# Reshaping a minibinder against a surface-adhesin protein E-like domain

An isoleucine on a strand of the target meets two helices of the starting binder, forming a hydrophobic contact near several acidic side chains. The target is a surface-adhesin protein E-like domain-containing protein from the OM43 clade, and the binder is a 63-residue helical minibinder.

Target sequence: MILRTLIFCFTLLSISAHAEFEFVTTNEDLDEIYFIDLSTLDILKNDHKTVQVLINYQNGFITNNSTVAFSALEENIYDCNKDTIENNFIEYYSETNARGDMVYKNDELSEFIVDFDSPEYRIKEKICN

Starting binder: DERLRRLAAFARKLFERGFDYDDKEAIRAEFAEEFGPEESTEENVKQVARLIRQFDRQAKRRR

Predicted structure:
Amino acid sequence: MILRTLIFCFTLLSISAHAEFEFVTTNEDLDEIYFIDLSTLDILKNDHKTVQVLINYQNGFITNNSTVAFSALEENIYDCNKDTIENNFIEYYSETNARGDMVYKNDELSEFIVDFDSPEYRIKEKICN
Amino acid sequence: DERLRRLAAFARKLFERGFDYDDKEAIRAEFAEEFGPEESTEENVKQVARLIRQFDRQAKRRR
């Protein structure tokens, strides 16, 4: 009795963990949908914060190796005092919600300036305020 | 998807030539020249514009 109950609870927790993405915004064309996984939110030194971001591509995305992706999972570090983001990695998946096969990955560290009218800026606003 | 890949190859050429993804008329004219005026539909032009935007954002992140 107790062992079977623990197994069911453990299974349910695993499912819940995979469903913790919170909607943030869309792009201008309304075909890229941005979510954050608040369970990955971490507060770093100097008012930097990191979080994983899920992007669903409703009409598909062409990766740099010419594969088609329908979602991406990325990890970013946001400087809440500046308009910069550092990207640790981005993984592209064959299905929405980071499901299916990983069709391309870029884990070269990069840093870029966030445009105030971008989805990345909306995510920064949400996690920094 | 073979159609999406063909459109993407064309969109990448326009992106490398510095096309503005908001200039639908310029994209329409180039599409008509490449594939014929009958193929230069509003839907195809929007798809190319969307792909150019994706390439532009991806390029900005890799600086």

All structures and binding effects here are model predictions, and experiments might show otherwise. Each variant is made from, and compared with, the best design so far, called the incumbent.

Variant 1. R50->L replaces an arginine in binder helix 3 that forms a salt bridge with target D31 and hydrogen bonds to the backbone of N59 and G60. Predicted binding is weaker, and the starting design stays. The model finds no reliable placement for the variant, plausibly because leucine can supply neither the charge nor the hydrogen bonds.

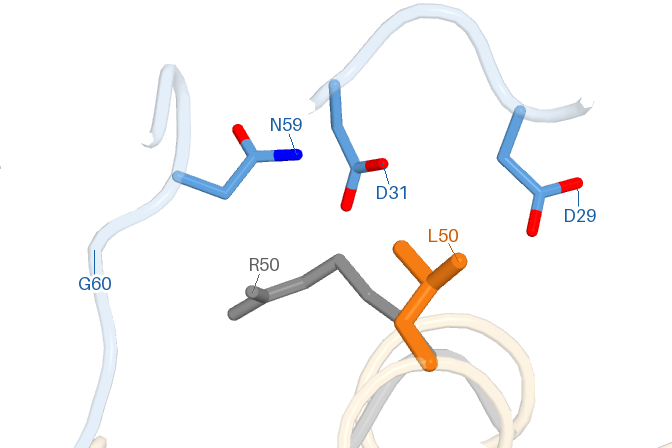
R50->L near target D31, N59 and G60, with the old side chain gray, the new one orange and target residues blue. Only one of the repeated predictions is pictured each time, with dashes for its possible hydrogen bonds; a bond that most other predictions lack is treated as absent in the text.

Variant 2. Q54->M alters a helix 3 glutamine that rests against target F61 and donates a hydrogen bond to the G60 backbone. The substitution is predicted to be harmful, and the binding mode becomes uncertain. Methionine has similar reach, so the missing amide may be what matters.

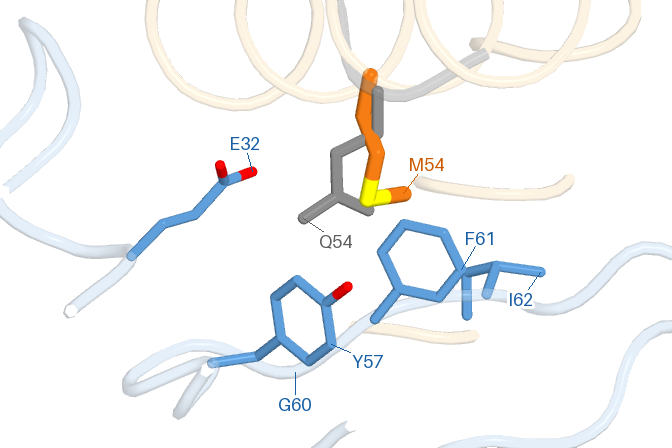
Q54->M beside target G60 and F61.

Variant 3. R57->H changes the helix 3 arginine that hydrogen bonds to target Y34 and pairs with E120. This is expected to reduce affinity. Histidine makes a hydrogen bond to E120 but loses Y34 and the salt bridge. Binder D1 newly touches target V68, and R50 touches L30 and D31, but these gains apparently cannot replace a long, charged side chain.

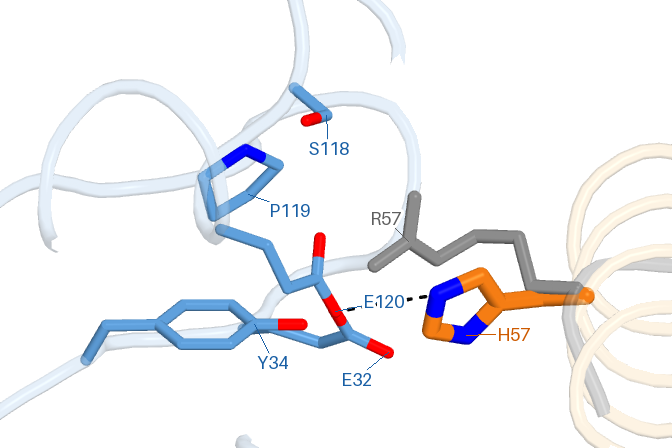
R57->H with target Y34 and E120.

Variant 4. A8->W puts the largest side chain in place of a helix 1 alanine that lies against target I62. Predicted binding weakens, and no dependable complex emerges. There is probably too little room for an indole ring.

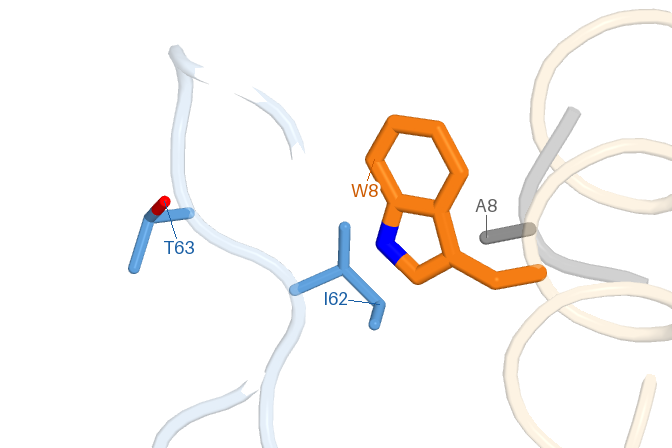
A8->W next to target I62 and T63.

Variant 5. L4->K and R53->P come together. In helix 1, L4 covers target I62 and V68, while in helix 3, R53 forms a salt bridge with D29. The pair is predicted to be very harmful, leaving the binder without a trustworthy position. A charge on a hydrophobic patch and a proline within a helix are both plausible causes, and their effects cannot be separated.

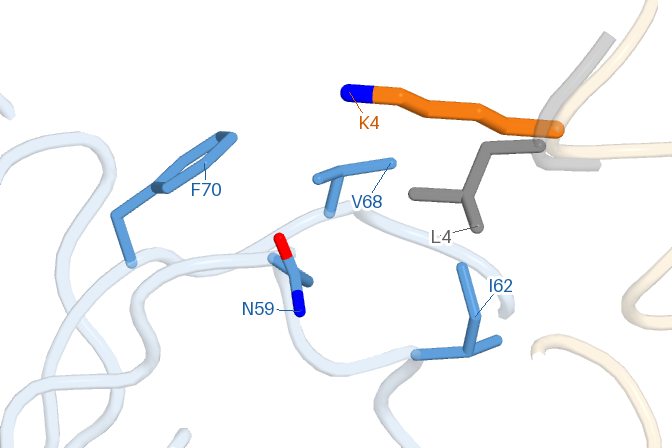
L4->K near target I62 and V68, with the variant overlaid on the earlier design's pose.

Variant 6. R53->Y changes only the arginine paired with target D29. Affinity is expected to fall, so the starting design remains the incumbent. The model cannot settle on a complex. Tyrosine may fit poorly here as well as lacking the charge, but no contacts are available to show why it fails.

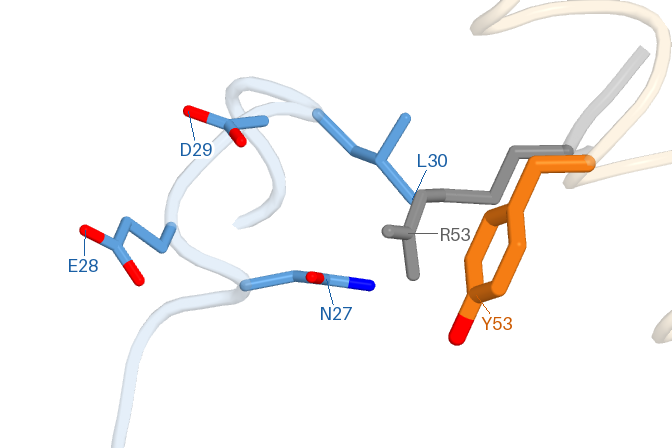
R53->Y beside target D29 and L30.

Variant 7. R50->G removes the side chain that engages target D31, N59 and G60. The substitution is predicted to be harmful, again with no clear placement. That both leucine and glycine fall short suggests that arginine's polar tip is important, though glycine may also loosen the helix.

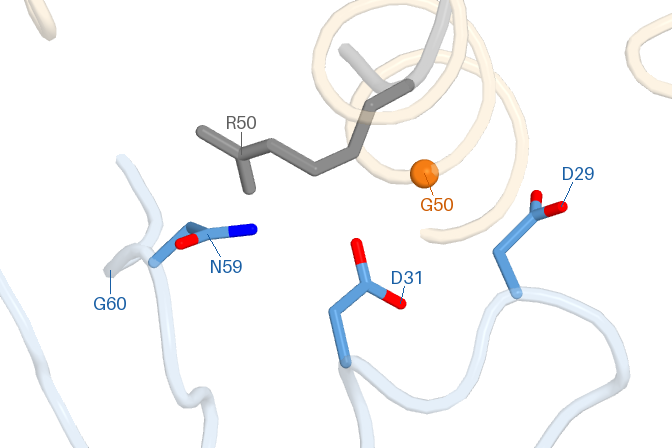
R50->G near target D31, N59 and G60.

Variant 8. A8->G takes away the methyl group that touches target I62. Predicted binding is much stronger, and this variant becomes the incumbent. G8 only grazes I62, but binder R12 gains a hydrogen bond to the T63 backbone and R50 settles against L30 and D31, while R61 loses its salt bridge with E74. Together with the tryptophan result, this suggests that helix 1 fits best with nothing protruding at position 8.

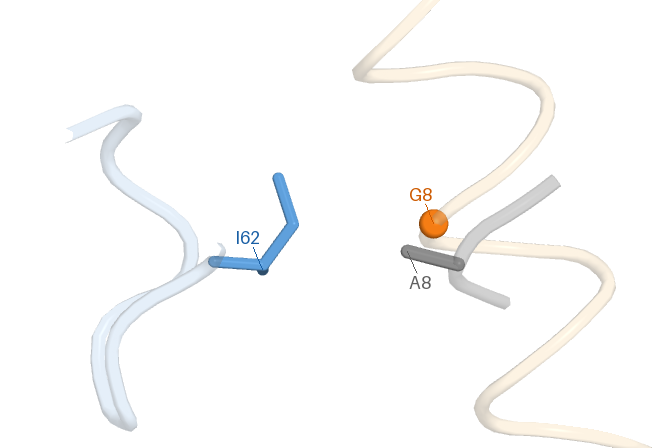
A8->G facing target I62.

Variant 9. Q58->M is combined with R63->Q. In helix 3, Q58 touches target F61 and hydrogen bonds to the I62 backbone, whereas R63, at the end of the binder's tail, has no lasting contact. The pair is expected to enhance affinity, and both are carried forward. M58 brushes F61, I90 and Y92, and Q63 brushes E111. Binder R12 gains a hydrogen bond to the I62 backbone, and Q54 bonds to E32 and the L30 backbone, although R57 stops resting on L30 and R61 on E120. The benefit may lie in this resettling, and neither substitution can be credited alone.

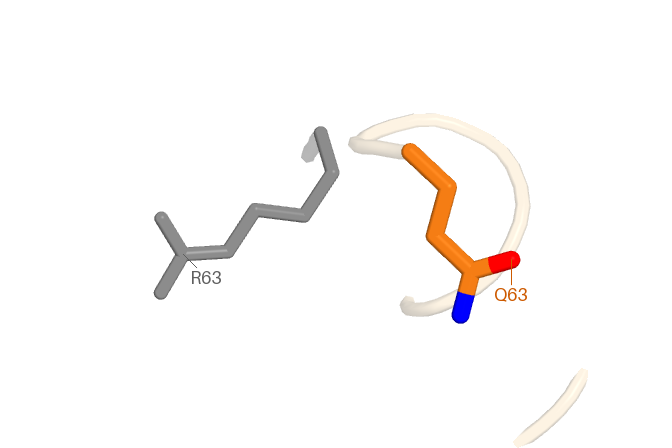
R63->Q, with no target residue near enough to be drawn.

Variant 10. R61->V shortens a helix 3 arginine that, in the incumbent, lies on target F112 and forms salt bridges with E74 and E120. Predicted binding is far weaker. Valine keeps only the F112 contact. Binder R62 takes over E74 and R57 pairs with E32, but the bonds just gained by R12 and Q54 disappear. Hydrophobic contact alone seems insufficient in this acidic spot.

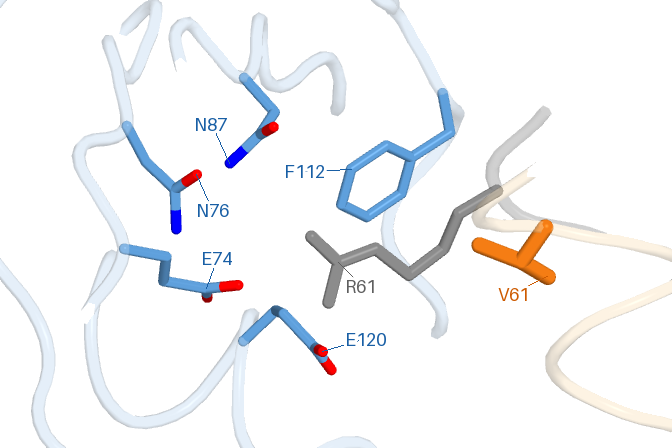
R61->V among target E74, F112 and E120.

Variant 11. R61->K keeps a positive charge at the same position, between target E74 and E120 and against F112. The substitution is predicted to be harmful. Lysine preserves all these contacts, and only the bond from binder R12 to the I62 backbone is lost. The local contacts do not explain the result, though arginine's broad, flat tip may span the acids better.

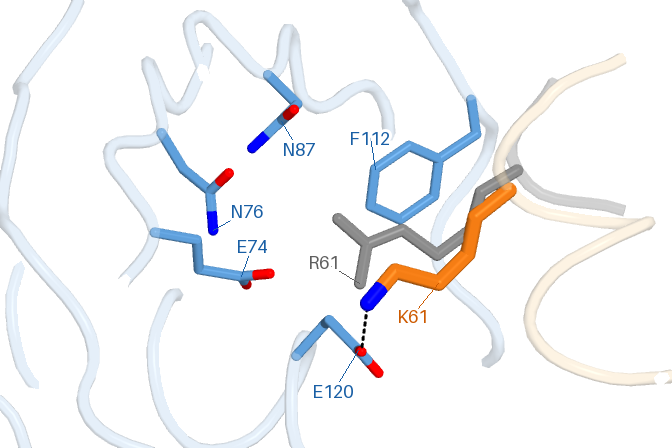
R61->K with target E74, F112 and E120.

Variant 12. R12->S, Q54->F and R61->Y are made at once. R12 bonds to the backbone of target I62 and T63, Q54 engages L30, E32 and F61, and R61 holds E74, E120 and F112. A large reduction in affinity is expected, and the model yields no credible arrangement. Polar links are probably lost across the interface, but the share of each substitution is unknown.

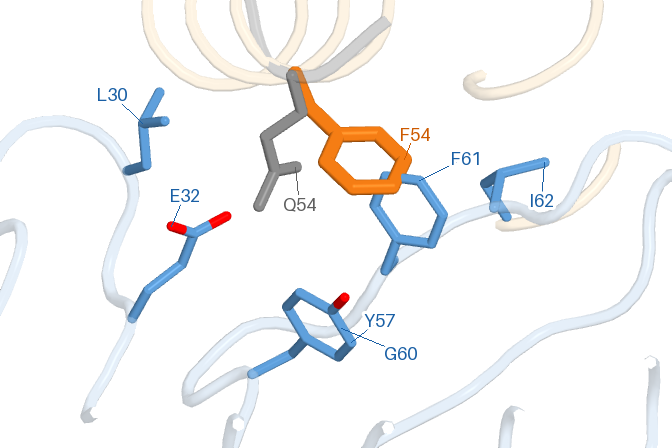
Q54->F near target L30, E32 and F61, with the variant superimposed on the earlier design's pose.

Variant 13. L51->I, R53->H and R62->G span helix 3 and the tail. L51 just reaches target G60 and I62, R53 lies on L30 and pairs with D29, and R62 bonds to S110 and the E108 backbone. The combination is predicted to be helpful and becomes the incumbent. I51 now sits against I62, H53 keeps L30 without the salt bridge, and G62 scarcely meets S110. The binder's R61 backbone bonds to S110, and Q63 bonds to N87 and, through its backbone, N64. R12 loses its bond to I62, and Q54 its bond to L30. Closer packing and a more flexible tail may both contribute.

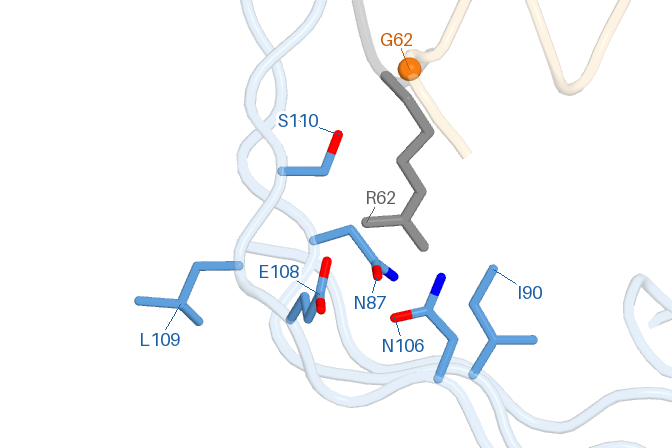
R62->G near target E108 and S110.

Variant 14. L4->I, Q54->H and R57->Y alter both contacting helices. L4 covers target I62 and V68, Q54 touches L30 and F61 and bonds to E32, and R57 links Y34 and E120. Predicted binding drops sharply. H54 retains glutamine's contacts, but I4 loses I62, and Y57 keeps only a hydrogen bond to E120. The change at 57 resembles variant 3, although it cannot be singled out as the cause.

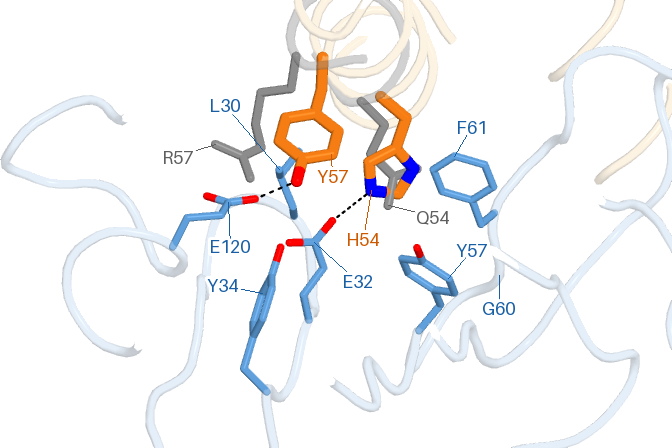
Q54->H and R57->Y with target E32, Y34, F61 and E120.

Variant 15. G8->A restores the original residue where glycine barely reaches target I62. The reversal is predicted to be strongly harmful. Alanine presses against I62 again, with no other change in contacts. Even a methyl group seems to crowd this spot, so an added contact need not be a benefit.

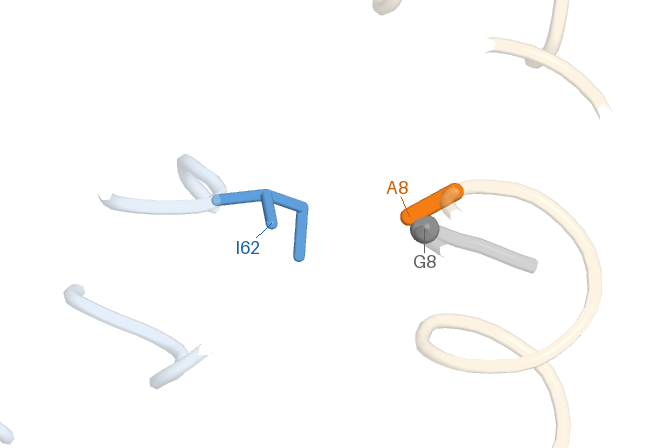
G8->A beside target I62.

Variant 16. R50->L, R57->T and Q63->L replace polar side chains. R50 engages target L30, D31, N59 and G60, R57 binds Y34 and E120, and Q63 meets N64, N87 and S110. Affinity is expected to decrease, so the incumbent stands. L50 keeps only L30, T57 skims it, and L63 makes only glancing contacts. Binder L4 gains F70, Q47 bonds to the N59 backbone, and Q54 trades L30 and E32 for the G60 backbone, while R61 loses its bond to S110. The lost polar contacts probably outweigh the gains.

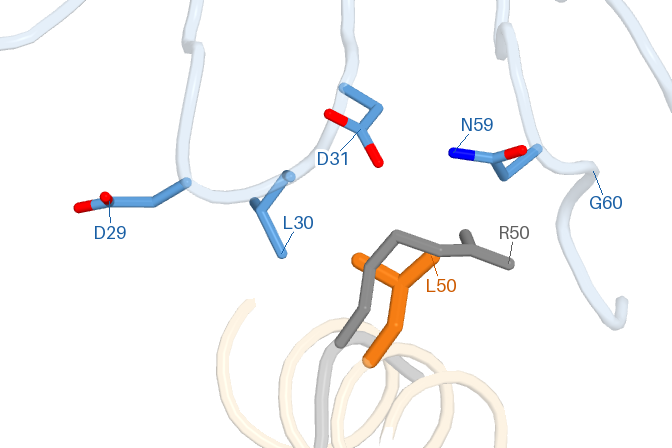
R50->L with target L30, D31, N59 and G60.

The best design is variant 13, which carries A8->G, L51->I, R53->H, Q58->M, R62->G and R63->Q. Its interface is modelled with confidence, and its predicted binding is much stronger than that of the starting design.

Final binder: DERLRRLGAFARKLFERGFDYDDKEAIRAEFAEEFGPEESTEENVKQVARIIHQFDRMAKRGQ

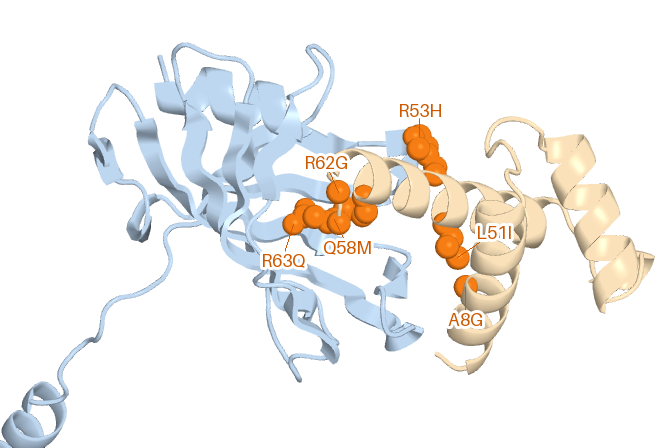
The final complex, with the target pale blue, the binder pale orange and side chains that differ from the start as orange spheres.

The predictions favor a close hydrophobic fit around target I62, supplied by binder L4, I51 and F55, with glycine at position 8 leaving room. Around it, they favor arginines at 50 for target D31 and the N59 and G60 backbone, at 57 for Y34 and E120, and at 61 for E74, E120 and F112, where even lysine falls short. Glutamine suits position 54, touching F61 while bonding to E32. Binder R12, H53, M58 and the G62 and Q63 tail belong to the favored design but were never tested singly, and the D29 salt bridge appears dispensable in that setting. The predictions argue against side chains at position 8, tyrosine or proline at 53, and shorter or uncharged replacements for the arginines at 50, 57 and 61.